The target is LptA, a lipopolysaccharide export system protein from Oceanospirillales.

Target sequence: MKFNSSLLLTLATSVLFSASAWALPEDRGQPIRIKADSADINEGMGRAVYSGNVTMDQGSIHISGDKITVFTTDGTVTRMVAEGSPAHYREKPAADKEIIKAYGHTIDYAIAREQVTLQHNAQLLQEGNSFSGDTIHYNTVTQTVSAQSSDRADTGGRVEMIIQPKSKQ

Starting minibinder sequence: MKRILIVFLPKKGKSSEEFKEKVLEKIEEAFKGQDVLIVEHPDGSIEMFLNSEEQAETLKKILDEYDVEYEEEEVEEEQ

Structure prediction before any mutation:
């Protein structure tokens, strides 16, 4: 005796399994791995300073510099500030999107707010475009870029954007 | 919120670098999608910050499987 209702229940279970595949952890919810030459930990203040060839990896996000300061609140890492000459930021925002690369003397990654701030000689490369200025704000979810110049010129300091429609370089 | 610090040194004589990476790879797999902090020091020691007893027990089980000794301490941040 074949049991047709059992087969239908099996198909319904398969649909439920497919729906659970939507629970994708984002970069900010992944383990954070830090590698450094030295560490100064202020456990009671929710702050740690990592110095010397510092790297941080979280999912696709990679940050490097001479120093990374890590801030925690209620046991959660909430912010990282990388410093270098320059510090580097990299991520892959989606499988079908190009790697985003960014540079600045200071990179402030506000993890819970999904915001990266690049300060001093900031540059960001996105989908073949280049943005530069004194300060660049980048939202890792919306992938929106906002750049500001220094107070160097009456144009509010120049922001440069270089569009590269197709490059074989 | 309670924070737990576990400090361990995944070292086995001849192949310490390979052993460390194997242990770390298992840890990263086990904690995928969880907000944990893993700090690797130049002497090969690892500090791992955990946010729950369940996370700490998961790590200790992995370390026991690899015969890695560890020290555990509770860290209170803003009571």
């Amino acid at each position: 005796m074949k049991f047709n209702s059992s087969l239908l229940l099996t198909l319904a279970t398969s649909v439920l399994f497919s729906a659970s595949a939507w629970a994708l952890p984002e970069d900010r919810g992944q383990p954070i791995r830090i590698k450094a030459d030295s560490a100064d930990i202020n456990e009671g203040m929710g702050r740690a300073v990592y110095s010397g060839n510092v790297t941080m990896d979280q999912g696709s996000i990679h940050i490097s510099g001479d120093k990374i300061t890590v801030f925690t609140t209620d046991g959660t890492v909430t912010r990282m500030v990388a410093e270098g000459s320059p510090a580097h930021y990299r991520e892959k925002p989606a499988a079908d999107k190009e790697i985003i690369k960014a540079y600045g003397h200071t990179i402030d990654y506000a993890i819970a707010r999904e915001q990266v701030t690049l300060q001093h000689n900031a540059q960001l490369l996105q989908e073949g475009n280049s943005f530069s200025g004194d300060t660049i704000h980048y939202n890792t979810v919306t992938q929106t870029v906002s750049a500001q110049s220094s107070d160097r010129a009456d144009t509010g300091g120049r922001v440069e954007m270089i569009i590269q429609p197709k490059s074989k370089q | 919120m309670k924070r737990i610090l576990i400090v361990f040194l995944p070292k086995k004589g001849k192949s310490s670098e390979e052993f460390k990476e194997k242990v770390l790879e298992k840890i990263e797999e086990a904690f995928k999608g969880q907000d944990v902090l893993i700090v690797e020091h130049p002497d090969g020691s690892i500090e791992m910050f955990l946010n729950s007893e369940e996370q700490a027990e998961t790590l200790k089980k992995i370390l026991d499987e690899y015969d890695v000794e560890y020290e555990e301490e509770e860290v209170e941040e803003e009571q």

Every structure and outcome here is a model-based prediction, untested by experiment.

The first step swapped Leu24 to Lys in the binder's first helix, where the leucine grazed the target's Arg33. The modeling suggested that this greatly loosened binding compared with the starting design, which remained the incumbent. No reliable pose emerged, so the new contacts could not be read. A positive charge beside Arg33 may have been repelled, or the helix may have needed the leucine to pack.

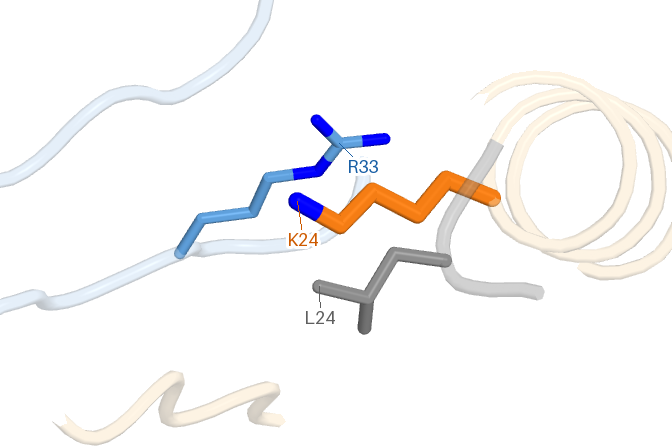
The binder's Leu24 to Lys swap near the target's Arg33, with the old side chain gray, the new one orange and target residues blue. Here and below, any dashes link polar atoms that lie close in one sampled model; only those that persist from model to model count as bonds in the text.

The next step swapped the same Leu24 to Glu, placing the opposite charge by the target's Arg33. The predicted result was a setback, and the incumbent stayed. Glu24 formed a salt bridge with Arg33 and the binder's Asp35 gained a hydrogen bond to the target's Thr76, but the binder's Glu21 lost its own bridge to Arg33. One ion pair had apparently just replaced another. With both charges faring poorly, the position seemed better suited to a hydrophobic residue.

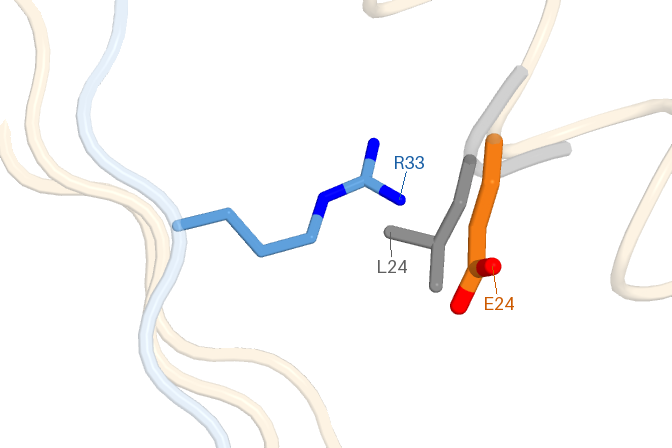
Leu24 to Glu, shown with the target's Arg33.

In the binder's second strand, His41, which lightly touched the target's Ala36 and Ala39, was swapped to Phe. The mutant was expected to bind much more avidly, and it became the incumbent. Phe41 packed against the target's Ser38 and Ala39. The binder also gained backbone hydrogen bonds from Gly33 to target Gly29 and from Glu40 to target Ala36, and its Val39 met target Ile34, although its Leu37 left target Val77. The nonpolar ring probably covered the small target side chains well and steadied the pairing between the two proteins' strands.

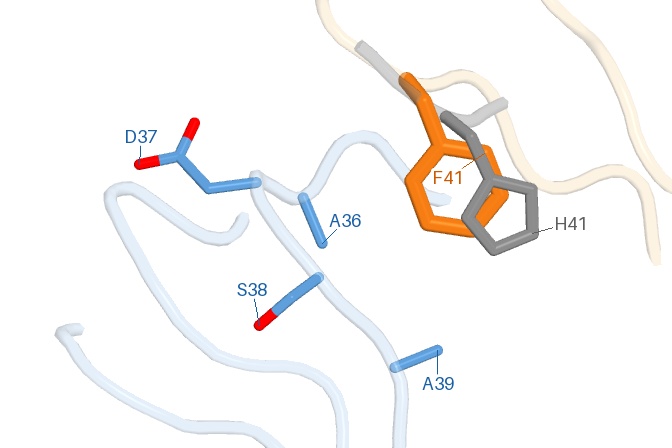
His41 to Phe, with target residues Ala36, Asp37, Ser38 and Ala39.

Val7, in the binder's first strand and without any lasting target contact, was then swapped to His. Computed binding strength seemed about level with the incumbent's, and the swap was not kept. The histidine found no steady partner either, presumably because this position lay away from the interface.

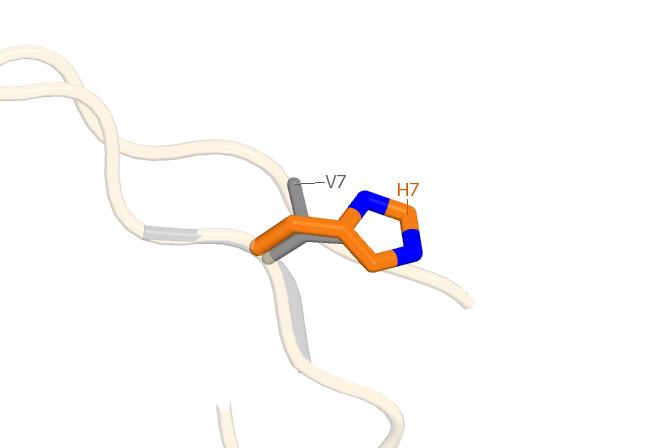
Val7 to His, with no target residue close enough to draw.

The following step swapped Glu47 to Tyr in the binder's third strand, where the glutamate only brushed the target's Ile41. Relative to the incumbent, this made the predicted interaction stronger, and Tyr47 was carried forward alongside Phe41. The contacts did not explain the gain: the tyrosine had no steady hold on the target, and the backbone bond between binder Gly33 and target Gly29 disappeared. Tyrosine generally suits strands better than glutamate, so an effect on the binder's own fold was possible.

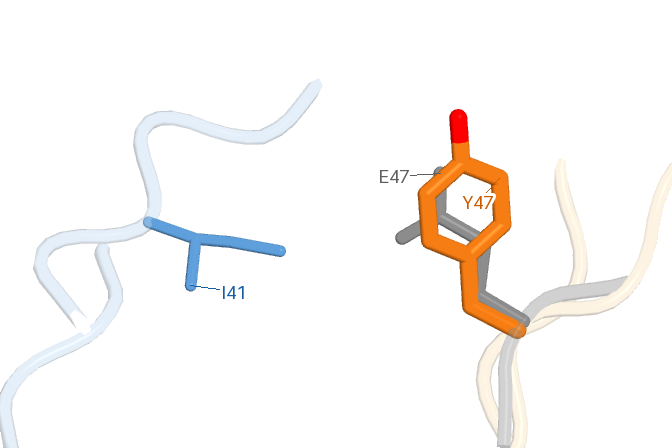
Glu47 to Tyr, shown with the target's Ile41.

Next came Ile38 to Gly, at a second-strand position whose backbone hydrogen-bonded to the target's Ile32 and Ile34. With this swap, modeled binding appeared diminished, and the isoleucine was retained. Gly38 kept those backbone bonds, but the target's Arg33 lost both its salt bridge to binder Glu21 and its packing with binder Leu24. Removing the branched side chain likely made the strand more flexible and left the helix less well supported.

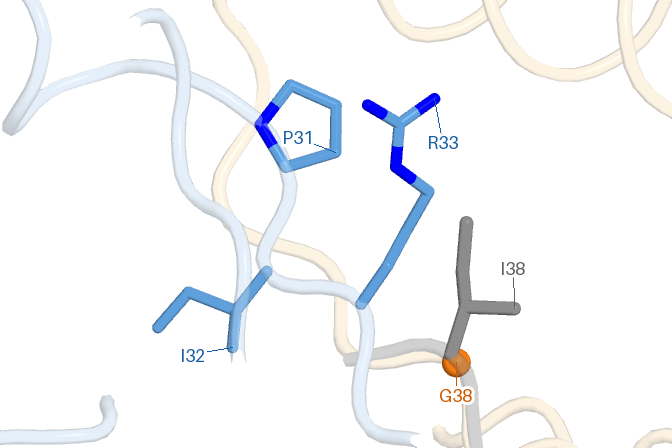
Ile38 to Gly, with target residues Pro31, Ile32 and Arg33.

Val7 to His was tried again, now in the binder carrying Tyr47, where the valine still had no steady target contact. The modeled complex suggested essentially no change in binding, so the incumbent stood. His7 again stayed clear of the target. Packing of binder Leu24 on target Arg33 and of binder Val39 on target Ile34 dropped out, apparently at little cost.

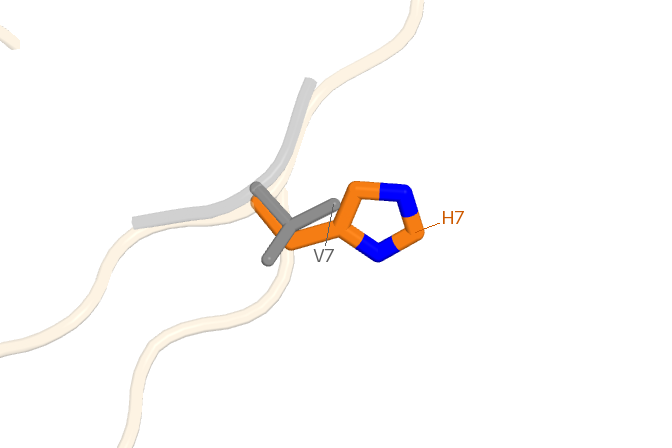
Val7 to His in the Tyr47 background, with no target residue near enough to show.

The binder's Phe41, resting on the target's Ser38 and Ala39, was then swapped to Ile. The prediction for this step was a large setback, and Phe41 stayed. Ile41 merely skimmed the target's Ala36, and binder Leu24 came off target Arg33. Being hydrophobic was evidently not enough, as the shorter, branched side chain seemed unable to cover the surface that the flat ring had reached.

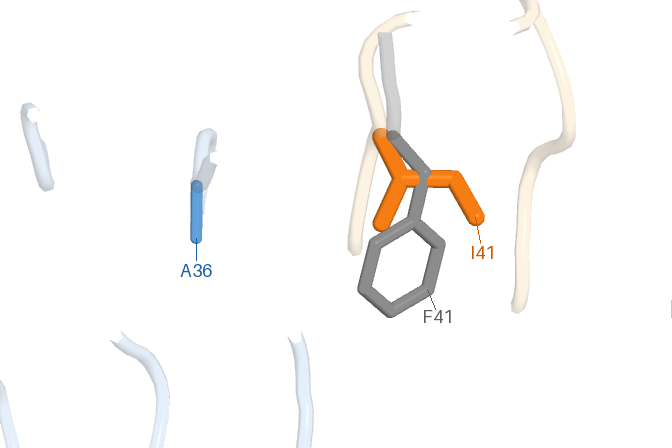
Phe41 to Ile near the target's Ala36, with the old binder laid onto the new pose.

Another step swapped Phe41 to Asn, putting a small polar group in place of the ring on the target's Ser38 and Ala39. This mutant was expected to bind far less avidly than the incumbent and was dropped. Asn41 made no lasting contact, binder Val39 lost target Ile34, and binder Glu40 lost its backbone bond to target Ala36. Both contacts had arrived with Phe41, which supported the idea that a large nonpolar ring anchored this end of the strand.

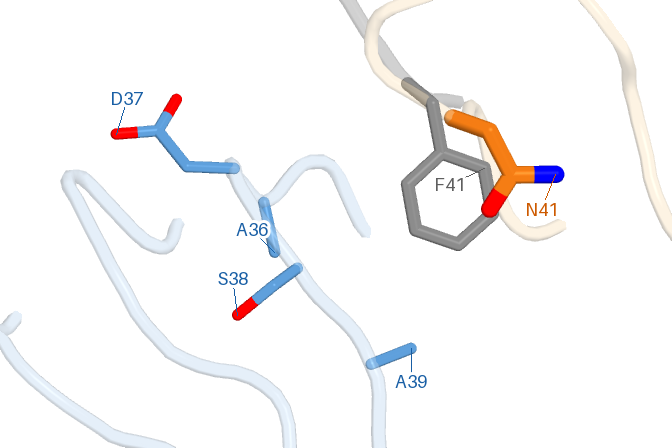
Phe41 to Asn, with the target's Ala36 through Ala39.

In the loop before the binder's second strand, Lys32 lay at the fringe of the target's Gln30 and Pro31 and was swapped to Met. Predicted binding strength was roughly level with the incumbent's, and the lysine was kept. Met32 touched the same residues just as faintly, suggesting that the charge mattered little here.

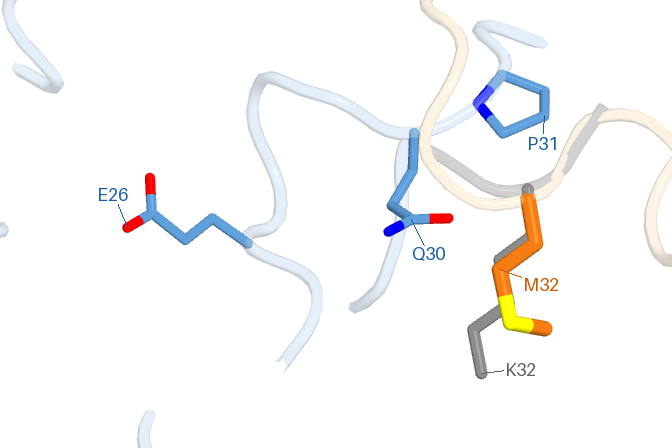
Lys32 to Met, with target residues Glu26, Gln30 and Pro31.

Further along that binder loop, Asp35, in marginal contact with the target's Gly29 and Thr76, was swapped to Glu. The computed interaction became stronger, and this variant took over as the incumbent. Glu35 packed on the target's Ile32 and hydrogen-bonded to the backbone of its Val77, while binder Leu24 lost its packing on target Arg33. Since the charge was unchanged, the gain probably came from reach, with the extra methylene carrying the carboxylate to a partner that aspartate had missed.

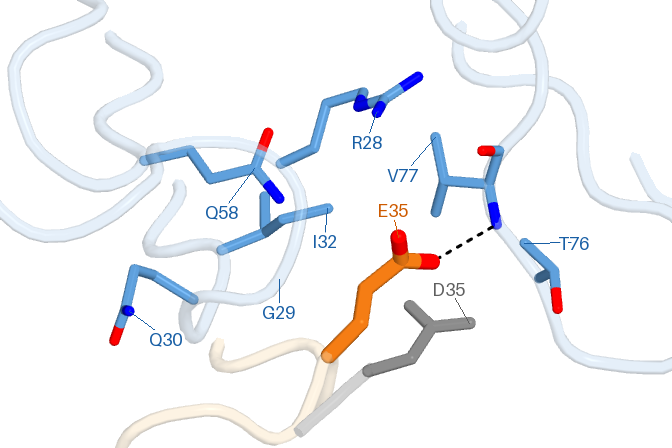
Asp35 to Glu, with target residues including Gly29, Ile32, Thr76 and Val77.

The binder's Lys32, still just skirting the target's Gln30 and Pro31, was next swapped to Asn. Modeled binding appeared largely unaffected, and the incumbent remained. Asn32 made the same glancing contacts. Charged, nonpolar and short polar side chains had now performed alike here, as might be expected at an exposed edge.

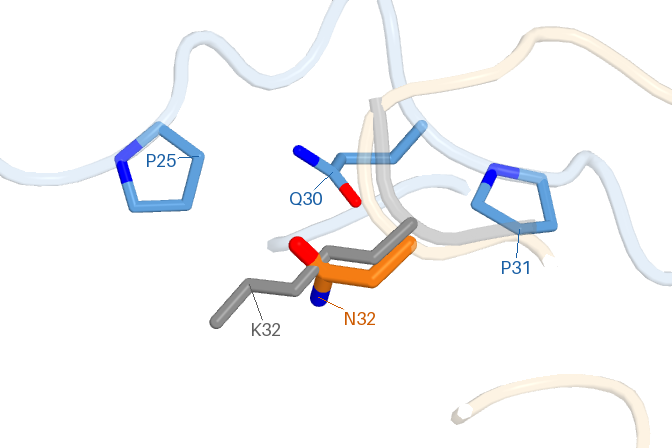
Lys32 to Asn, with target residues Pro25, Gln30 and Pro31.

Val36 to Glu followed, at the start of the binder's second strand, where the valine packed on the target's Pro31 and made a backbone bond to its Ile32. The modeled complex suggested much looser binding, and the swap was discarded. Glu36 kept the backbone bond but left Pro31. Binder Glu35 lost its hold on target Ile32 and Val77, and binder Gly33 traded its bond with target Gln30 for one with Gly29. New packing of binder Met1 on target Gly75 and binder Glu28 on Pro31 did not compensate. A charge in this nonpolar spot probably unsettled the adjoining loop.

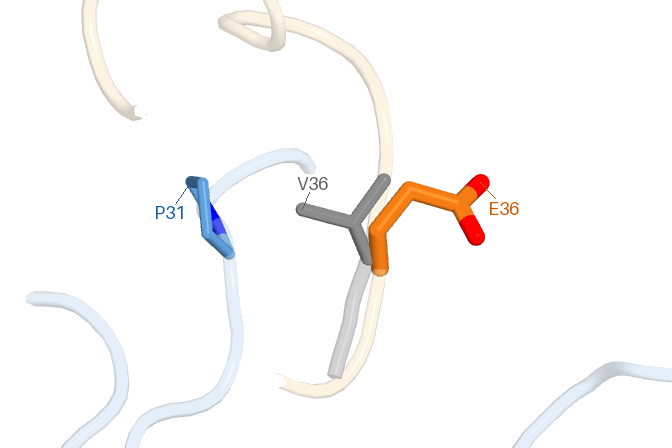
Val36 to Glu, shown with the target's Pro31.

In the binder's first strand, Arg3 formed a salt bridge with the target's Glu43 and lay against its Gly75, and this step swapped it to Ala. The computed outcome was a setback, so the arginine stayed. Ala3 had no steady contact with the target, most likely because it lacked both the length and the positive charge needed to engage this acidic region.

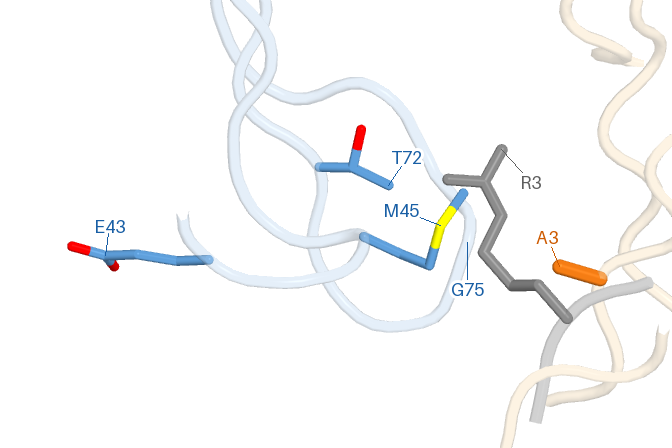
Arg3 to Ala, with target residues Glu43, Met45, Thr72 and Gly75.

At the binder's N-terminus, Met1, which leaned on the target's Asp74, was swapped to Phe. The mutant was expected to bind about as well as the incumbent and was not adopted. Phe1 rested on the same aspartate, which presumably offered a ring little nonpolar surface to bury.

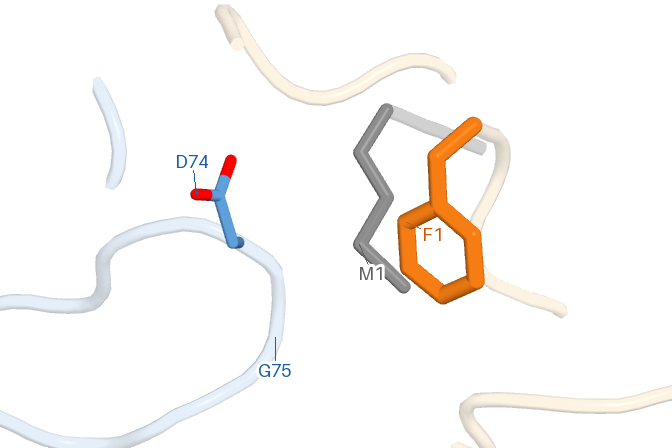
Met1 to Phe, with the target's Asp74 and Gly75.

That same Met1 beside the target's Asp74 was then swapped to Thr. Binding strength again seemed about level in the model, leaving the incumbent in place. Thr1 packed on Asp74 and added a hydrogen bond to it. At an exposed chain end, such a bond may do little more than replace one with water.

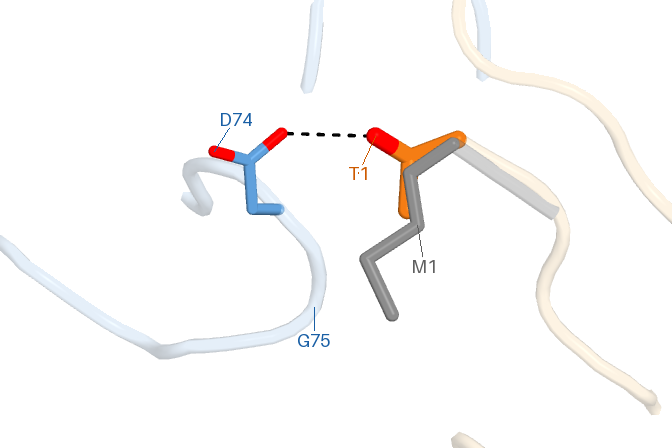
Met1 to Thr, with the target's Asp74 and Gly75.

Back in the binder's second strand, Leu37, nestled against the target's Ile32 and Ile34, was swapped to Tyr. Relative to the incumbent, the predicted interaction was weaker, and the leucine was kept. Tyr37 touched the target's Ile32, Thr72 and Val77 but no longer Ile34, and the binder's Arg3 and Asn51 both lost contact with target Gly75. The bulkier ring seemed to fit poorly and may have nudged that part of the target away.

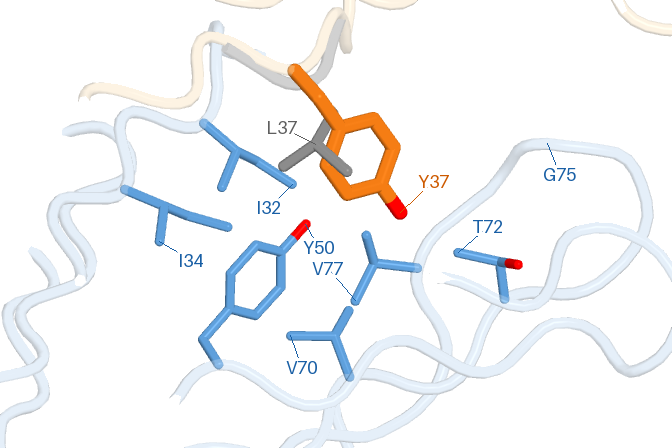
Leu37 to Tyr, with target residues including Ile32, Ile34, Thr72, Gly75 and Val77.

The binder's Leu37 was also swapped to Glu, bringing a charge to its site on the target's Ile32 and Ile34. Modeled binding appeared diminished, and the incumbent held. Glu37 packed on the target's Ile32 and Val77, while binder Arg3 gained a hydrogen bond to target Thr72 and binder Tyr47 met target Ile41. Like tyrosine, however, glutamate gave up Ile34, and placing a carboxylate among hydrophobic residues probably carried a further cost.

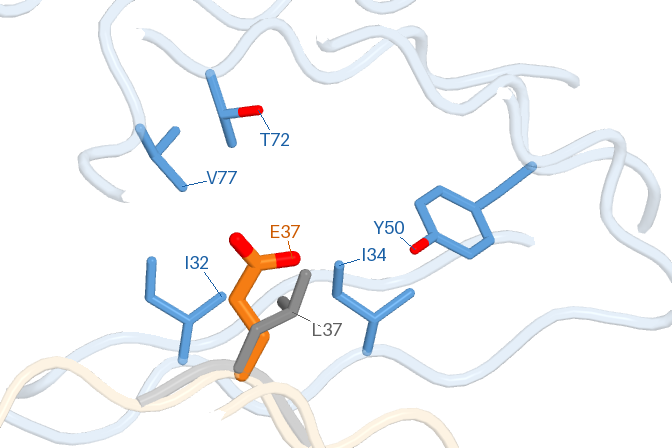
Leu37 to Glu, with target residues Ile32, Ile34, Tyr50, Thr72 and Val77.

The best design overall combined His41 to Phe, Glu47 to Tyr and Asp35 to Glu. It had a confidently modeled interface and was predicted to bind far better than the starting design.

Final sequence: MKRILIVFLPKKGKSSEEFKEKVLEKIEEAFKGQEVLIVEFPDGSIYMFLNSEEQAETLKKILDEYDVEYEEEEVEEEQ

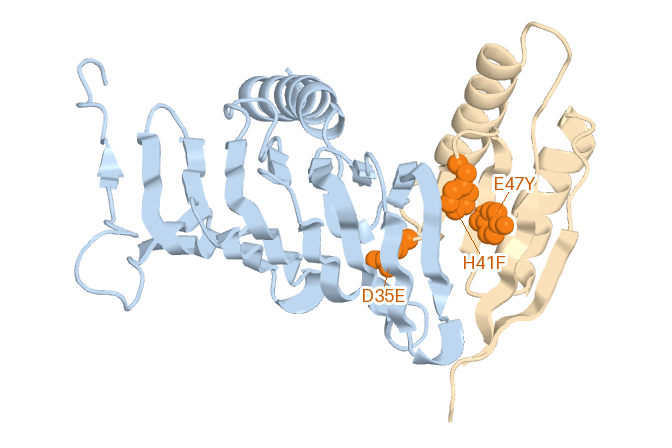
The whole final complex, with the target pale blue, the binder pale orange and the side chains that differ from the start as orange spheres.

The predictions favored a binder whose second strand paired with the target's backbone from Ile32 to Ala36, supported by well-fitted nonpolar side chains. On the binder, that meant valine at position 36 against target Pro31, leucine at 37 against target Ile32 and Ile34, isoleucine rather than glycine at 38, and above all phenylalanine at 41 over target Ser38 and Ala39.

Around that core, the models favored binder Glu35, long enough to reach the backbone of target Val77, and binder Arg3, paired with target Glu43. The binder's Glu21, Glu28 and Glu40 all bridged to target Arg33, though none was varied. Binder Tyr47 helped for reasons the contacts left unclear, while binder positions 1, 7 and 32 tolerated the swaps tried.

The changes predicted to weaken binding were either charge at binder position 24, especially lysine, an acid at 36 or 37, a bulky ring at 37, a smaller residue at 41, and trimming away the side chains at 3 or 38. An added salt bridge or hydrogen bond did not by itself bring a predicted gain, and swaps that broke the nonpolar packing of Val36, Leu37 or Phe41 consistently fared worse.